# Side-chain swaps in a minibinder against a PilZ domain protein

The target is a PilZ domain-containing protein from Pseudovibrio.

Target sequence: MSESDSATETSERRRVRRRRTLKEGRIVFASQSMVFDCVIRDLSDFGARLKMETTIDIPDEFTLYLVHLRQRVQTEVRWRTADTLGVEFVGEKETVSSLMKI

Starting binder: SLKGLSKEERERKFKELEKKAKKFLKERGLNYVGELLHFPTGLVGAFVKEGDKLVFYLINPKTLEVFTVEVESRDDIAYVYFERIREIDLNQ

All structures and binding changes here come from a computational model, not from measurement.

## Around target Trp79 and Ile56

The first trial swaps binder leucine 37 to isoleucine and aspartate 75 to asparagine. Leu37 rests on target Trp79 and Thr81, while Asp75 makes a salt bridge with target Arg49 and a backbone hydrogen bond to Arg18. Predicted binding is about level with the starting design, which remains the reference, the design each variant is built from and compared with. The Thr81 contact and the salt bridge go, but binder Pro40 settles against target Arg78, perhaps compensating.

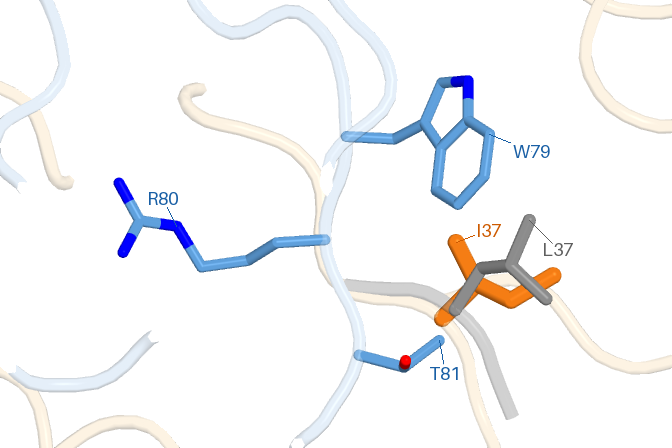
Leucine 37 (gray) to isoleucine (orange), with target Trp79, Arg80 and Thr81 in blue. Dashes in these pictures mark polar contacts in a single prediction; a bond that most other predictions lack is treated as absent in the text.

The second trial swaps phenylalanine 14 to leucine and isoleucine 77 to lysine. These binder residues lie against target Arg80 and Trp79, respectively. Predicted binding after the swaps: greatly reduced. The variant cannot be placed reliably on the target. A charge beside the tryptophan may be costly, as may losing the ring beside the arginine.

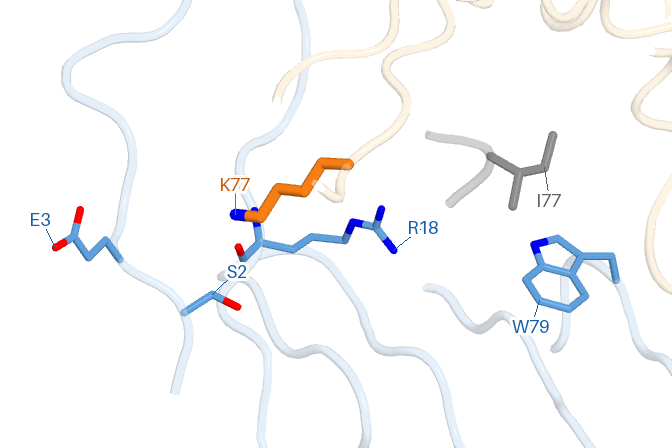
Isoleucine 77 to lysine, overlaid on the reference pose near target Arg18 and Trp79.

Next, glutamate 35 goes to leucine and phenylalanine 82 to lysine. Glu35 hydrogen-bonds to target Thr81, and Phe82 covers target Arg78 and Trp79. Were the binder to take on both, the expected result would be a large loss of binding. No dependable complex emerges, but leucine cannot keep a side-chain hydrogen bond, and lysine would plausibly repel Arg78.

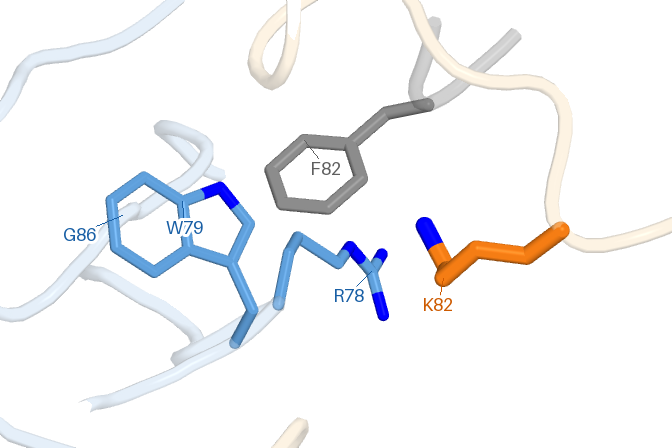
Phenylalanine 82 to lysine, overlaid on the reference pose near target Arg78 and Trp79.

Arginine 86 to tyrosine, tried alone, removes a binder positive charge close to target Arg78. The model returns a loss relative to the reference. The tyrosine only grazes Arg78, and the binder shifts position. Relieving an apparent repulsion seems not to pay when the replacement offers so little contact.

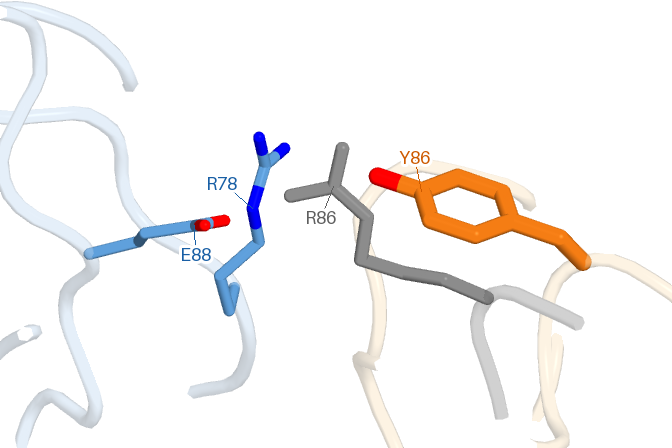
Arginine 86 to tyrosine, with target Arg78 and Glu88.

The fifth trial swaps glutamate 35 to isoleucine, beside target Thr81, and isoleucine 77 to methionine, against target Trp79. Modelled binding afterward: much weaker, with no trustworthy placement. Methionine is still hydrophobic, so the cause could be its different shape, the missing polar group at 35, or both.

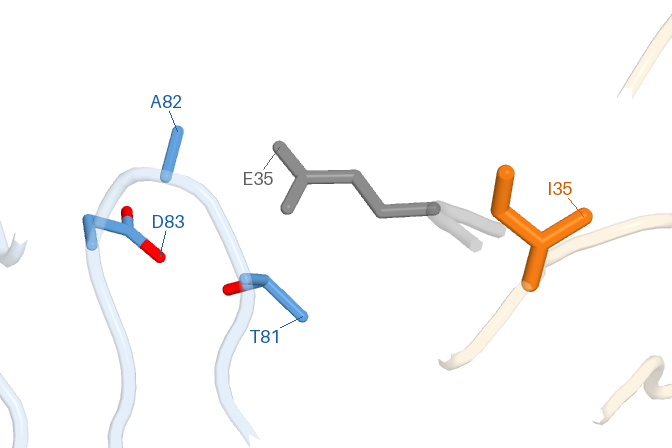
Glutamate 35 to isoleucine, overlaid on the reference pose near target Thr81, Ala82 and Asp83.

Phenylalanine 14 to tyrosine and alanine 78 to valine each add a little bulk to the binder. Phe14 meets target Arg80, while Ala78 just brushes target Trp79. Adopting the pair would sharply lower predicted binding. The bound arrangement is uncertain, so we can only suspect that the added hydroxyl fits poorly or that branched valine suits the helix less than alanine does.

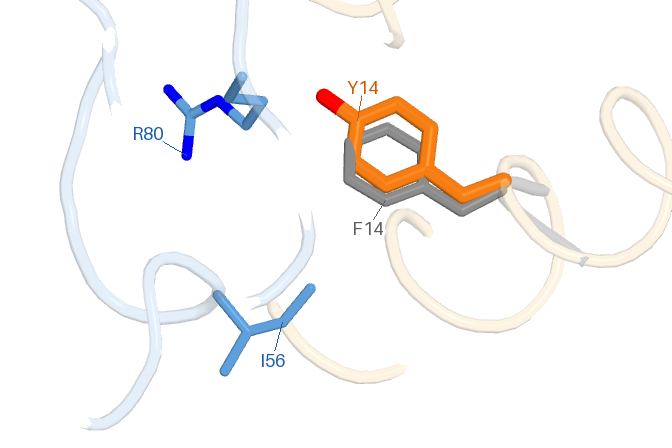
Phenylalanine 14 to tyrosine, overlaid on the reference pose near target Ile56 and Arg80.

The seventh trial swaps lysine 7 to proline and proline 40 to leucine. Lys7 lies along target Ile56 and forms a salt bridge with Asp57; Pro40 lightly touches target Asp60, Val77 and Arg78. The computed result is a large loss, without a credible docking. Proline restricts the backbone, so adding or removing one could alter local shape, and this trial cannot separate the two.

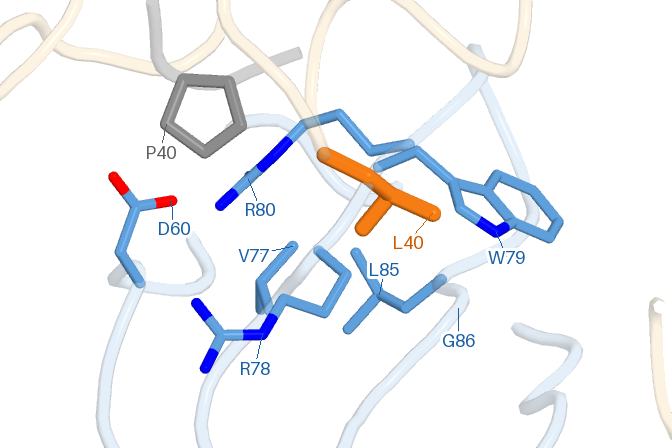
Proline 40 to leucine, overlaid on the reference pose near target Asp60, Val77 and Arg78.

Lysine 7 to phenylalanine and glutamate 35 to leucine replace the charged partners of target Asp57 and Thr81. Predicted binding with both: far lower, and the binder's position is unresolved. All three variants with a hydrophobic residue at 35 fare badly, suggesting a need for polarity there, though each carries a second swap.

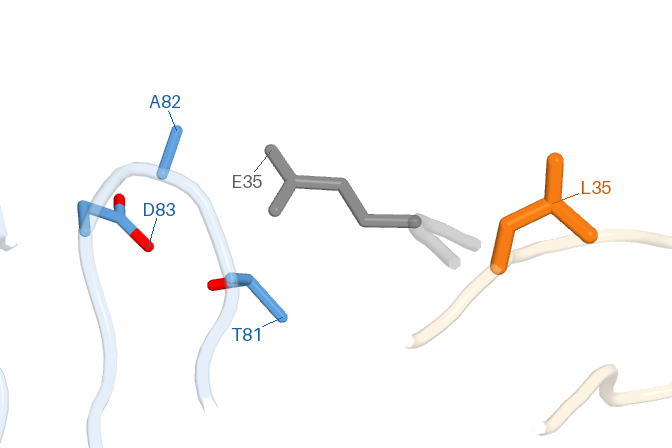
Glutamate 35 to leucine, overlaid on the reference pose near target Thr81, Ala82 and Asp83.

The ninth trial swaps glutamate 11 to leucine and leucine 37 to isoleucine. Glu11 sits against target Ile56, and Leu37 against target Trp79 and Thr81. Were the binder to take these on, predicted binding would improve greatly, and this variant becomes the reference. Both new residues keep the old partners. Binder Pro40 now meets target Arg78, and binder Ala78 meets target Asp42 and Arg49. Leucine is plausibly a better neighbor than glutamate for nonpolar Ile56, although neither swap is tested alone.

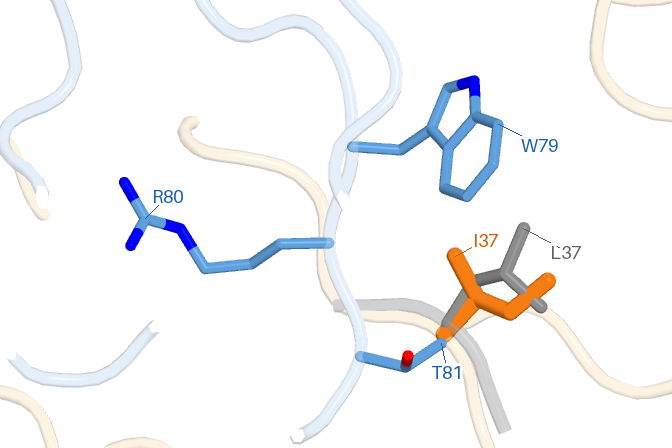
Leucine 37 to isoleucine, with target Trp79, Arg80 and Thr81.

## Near target Arg78, Thr81 and Arg49

With Leu11 and Ile37 in place, the tenth trial swaps aspartate 89 to glutamate, at a position that scarcely reaches target Arg78. The prediction is a large loss relative to the reference. Glu89 finds no lasting partner, binder Ala78 leaves target Asp42 and Arg49, and binder Phe82 leaves target Gly47. The local contacts do not explain why one extra methylene matters so much.

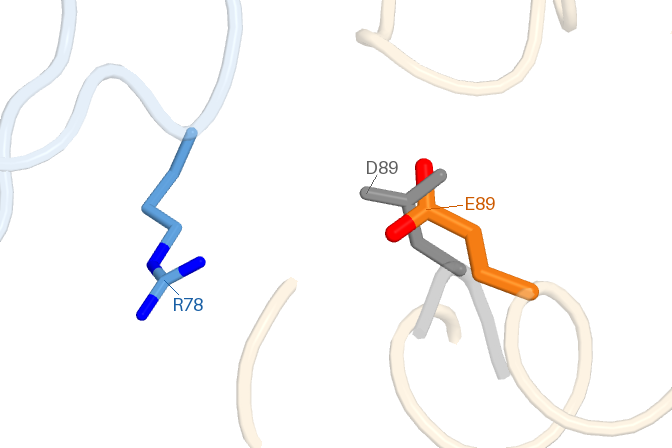
Aspartate 89 to glutamate, with target Arg78.

Glutamate 35 to asparagine comes next. In this reference, Glu35 touches target Thr81 and hydrogen-bonds to the backbone of Ala82. Computed binding after the swap: greatly reduced. Asn35 keeps the Thr81 contact but not the hydrogen bond. The same Ala78 and Phe82 contacts disappear, although binder Arg10 gains a hydrogen bond to the backbone of target Ile58. Polarity alone appears insufficient; glutamate's reach or charge probably matters.

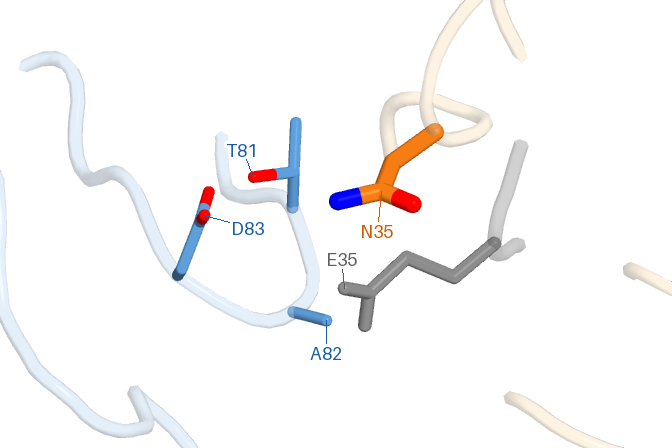
Glutamate 35 to asparagine, with target Thr81, Ala82 and Asp83.

The twelfth trial swaps aspartate 75 to phenylalanine and aspartate 76 to arginine. Asp75 pairs with target Arg49, and Asp76 skims target Arg18. Taking on both would bring a steep drop in modelled binding. The binder moves, with Phe75 against target Asp42 and Arg76 lacking a stable contact. Removing two acids and adding a base likely suits this arginine-rich surface poorly.

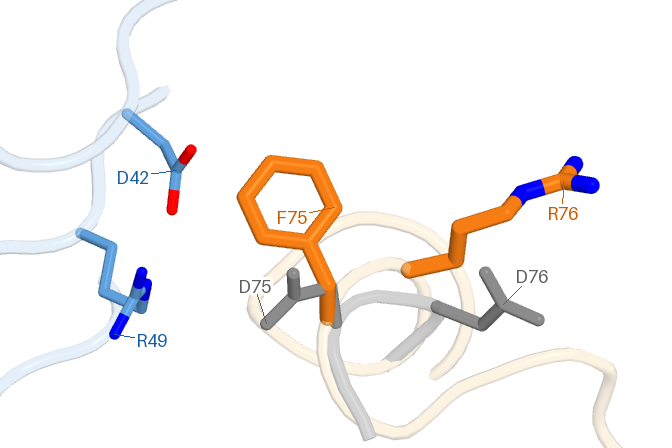
Aspartate 75 to phenylalanine and aspartate 76 to arginine near target Asp42 and Arg49, with the reference overlaid on the new pose.

Aspartate 89 to histidine revisits the binder's faint contact with target Arg78. The predicted result is a large loss. His89 still only brushes Arg78, and binder Ala78 and Phe82 lose the same contacts as with glutamate. Both replacements point to a preference for aspartate, for reasons its contacts do not reveal.

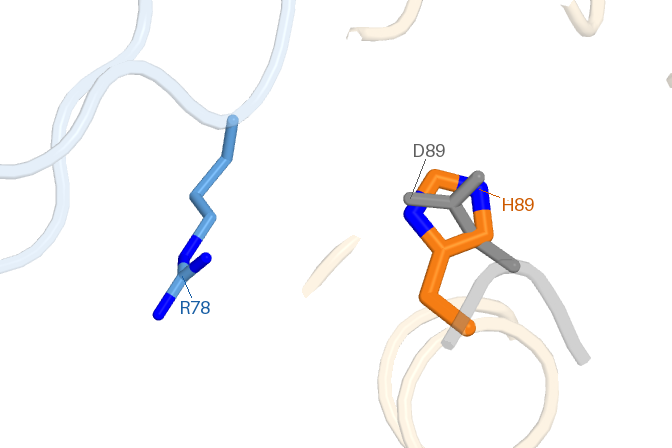
Aspartate 89 to histidine near target Arg78, with the reference overlaid on the new pose.

## The binder's helices and pairing strand

The fourteenth trial swaps lysine 7 to valine and histidine 38 to phenylalanine. Lys7 contacts target Ile56 and Asp57, while His38 pairs backbone to backbone with target Arg80. Expected binding afterward: reduced. Phe38 keeps the backbone bond, and Val7 keeps Ile56 but gives up the salt bridge. Binder Phe14 gains contact with Ile56, yet the Ala78 and Phe82 contacts lapse again, which may contribute to the loss.

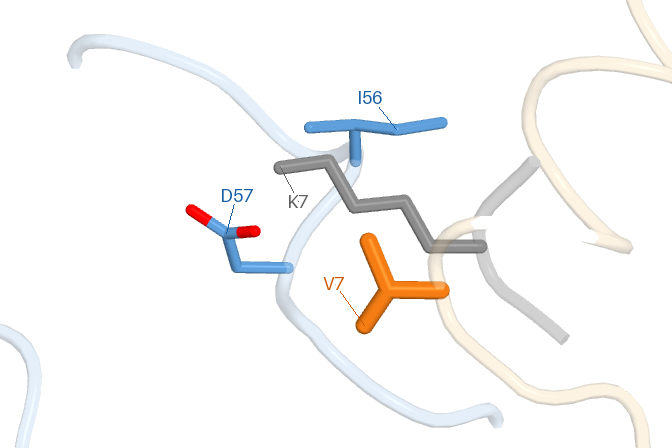
Lysine 7 to valine, with target Ile56 and Asp57.

Tyrosine 81 to glutamine and phenylalanine 82 to valine replace two rings on the binder's second helix. In this reference, Tyr81 lies on target Arg78 and Trp79, and Phe82 on target Phe46, Gly47 and Glu88. A binder carrying both swaps would be predicted to bind less well. Neither new residue holds a contact, and the binder repositions. The smaller side chains probably cannot span the gap.

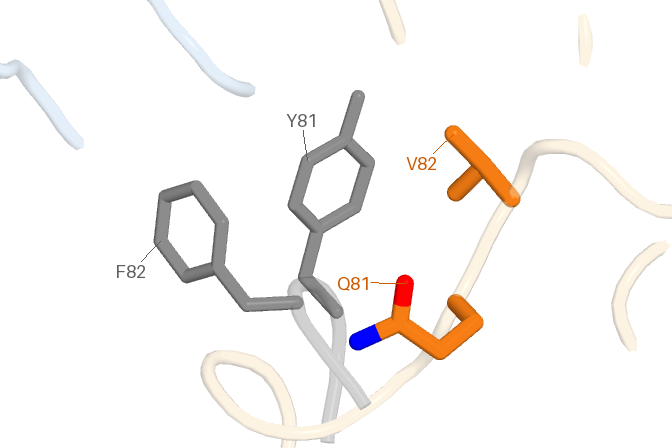
Tyrosine 81 to glutamine and phenylalanine 82 to valine, with the reference overlaid on the new pose.

The sixteenth trial swaps lysine 7 to proline, beside target Ile56 and Asp57, and isoleucine 37 back to leucine, on target Trp79 and Thr81. The model predicts a gain, and both swaps enter the reference. Pro7 keeps Ile56 without the salt bridge, and Leu37 keeps both partners. Binder Gly4 adds a backbone hydrogen bond to target Asp60, and binder Arg10 nestles against target Ile56 and Arg80. The first helix may be seating better, though credit cannot be divided. In hindsight, leucine at 40 looks the likelier problem in the seventh trial.

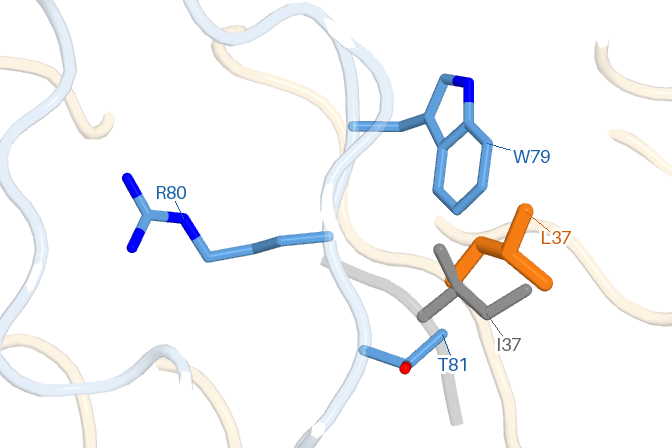
Isoleucine 37 to leucine, with target Trp79, Arg80 and Thr81.

## Around target Asp42 and Ser44

Alanine 78 to histidine enlarges a binder residue that touches target Asp42. Predicted binding after the swap: improved, making this the reference. His78 fits against target Asp42, Gly47, Ala48 and Arg49, and hydrogen-bonds to Ser44 and the Gly47 backbone. Binder Asp75 and Tyr79 gain hydrogen bonds to target Arg20 and Arg19, while a few contacts elsewhere go, including Gly4's. A flat, polar ring likely fills this site and satisfies its polar groups in a way that alanine and valine cannot.

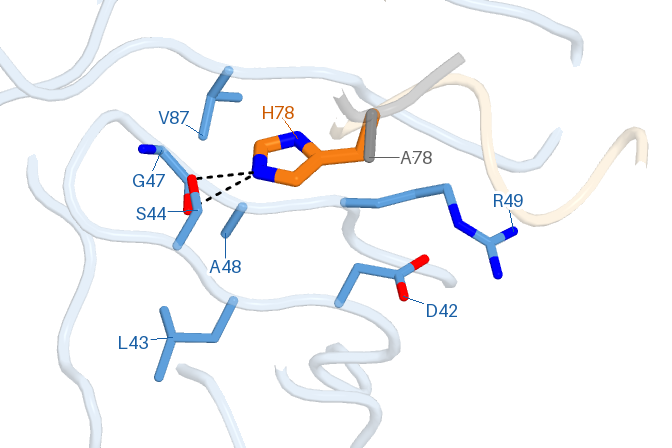
Alanine 78 to histidine, with target Asp42, Ser44, Gly47, Ala48 and Arg49.

The eighteenth trial swaps isoleucine 77 to alanine and tyrosine 79 to phenylalanine. Ile77 leans on target Trp79. Binder Tyr79 touches target Arg18, Asp42 and Ser44, hydrogen-bonding to Asp42 and the Arg19 backbone. Were the binder to take on both, computed binding would fall a long way. Ala77 has no consistent contact, and Phe79 only grazes Arg18. Lost hydrophobic contact and the missing hydroxyl could each be responsible.

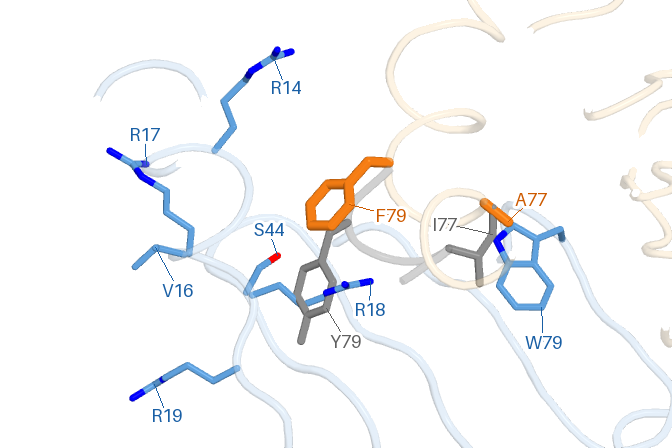
Isoleucine 77 to alanine and tyrosine 79 to phenylalanine, with target Arg18, Arg19, Ser44 and Trp79.

## The whole interface

The best design comes from the seventeenth trial and is predicted to bind far better than the start. It carries lysine 7 to proline, glutamate 11 to leucine and alanine 78 to histidine.

Its sequence: SLKGLSPEERLRKFKELEKKAKKFLKERGLNYVGELLHFPTGLVGAFVKEGDKLVFYLINPKTLEVFTVEVESRDDIHYVYFERIREIDLNQ

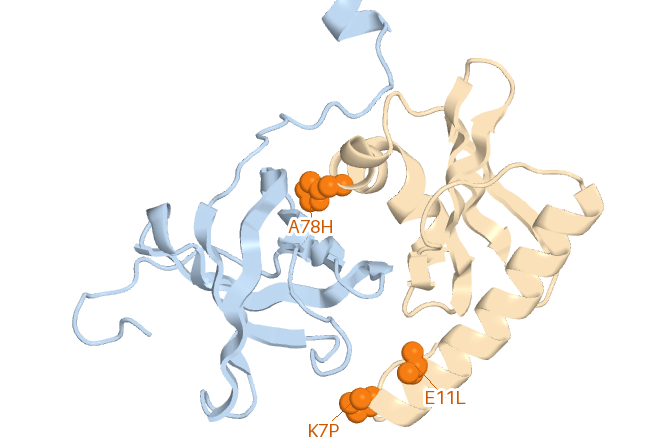
The final complex, with the target pale blue, the binder pale orange and side chains that differ from the start as orange spheres.

The predictions favor hydrophobic and aromatic cover for target Trp79, supplied by binder Leu37, Phe39, Ile77 and Tyr81, beside the backbone pairing of binder His38 with target Arg80. On the first helix, they favor nonpolar Pro7 and Leu11 near target Ile56, each introduced alongside another swap, with Phe14 against target Arg80.

Around target Asp42 and Ser44, they favor rings that can hydrogen-bond, namely binder His78 and Tyr79. Nearby, binder Phe82 covers target Phe46, and the binder's acids at 75, 76 and 83 pair with target Arg49 and Arg18.

They also favor keeping binder Glu35, Arg86 and Asp89, although the first two sit near like charges and the third hardly touches the target. The changes to avoid, judging mostly from paired swaps, are new positive charges at binder positions 76, 77 or 82 and smaller side chains where the second helix meets the target.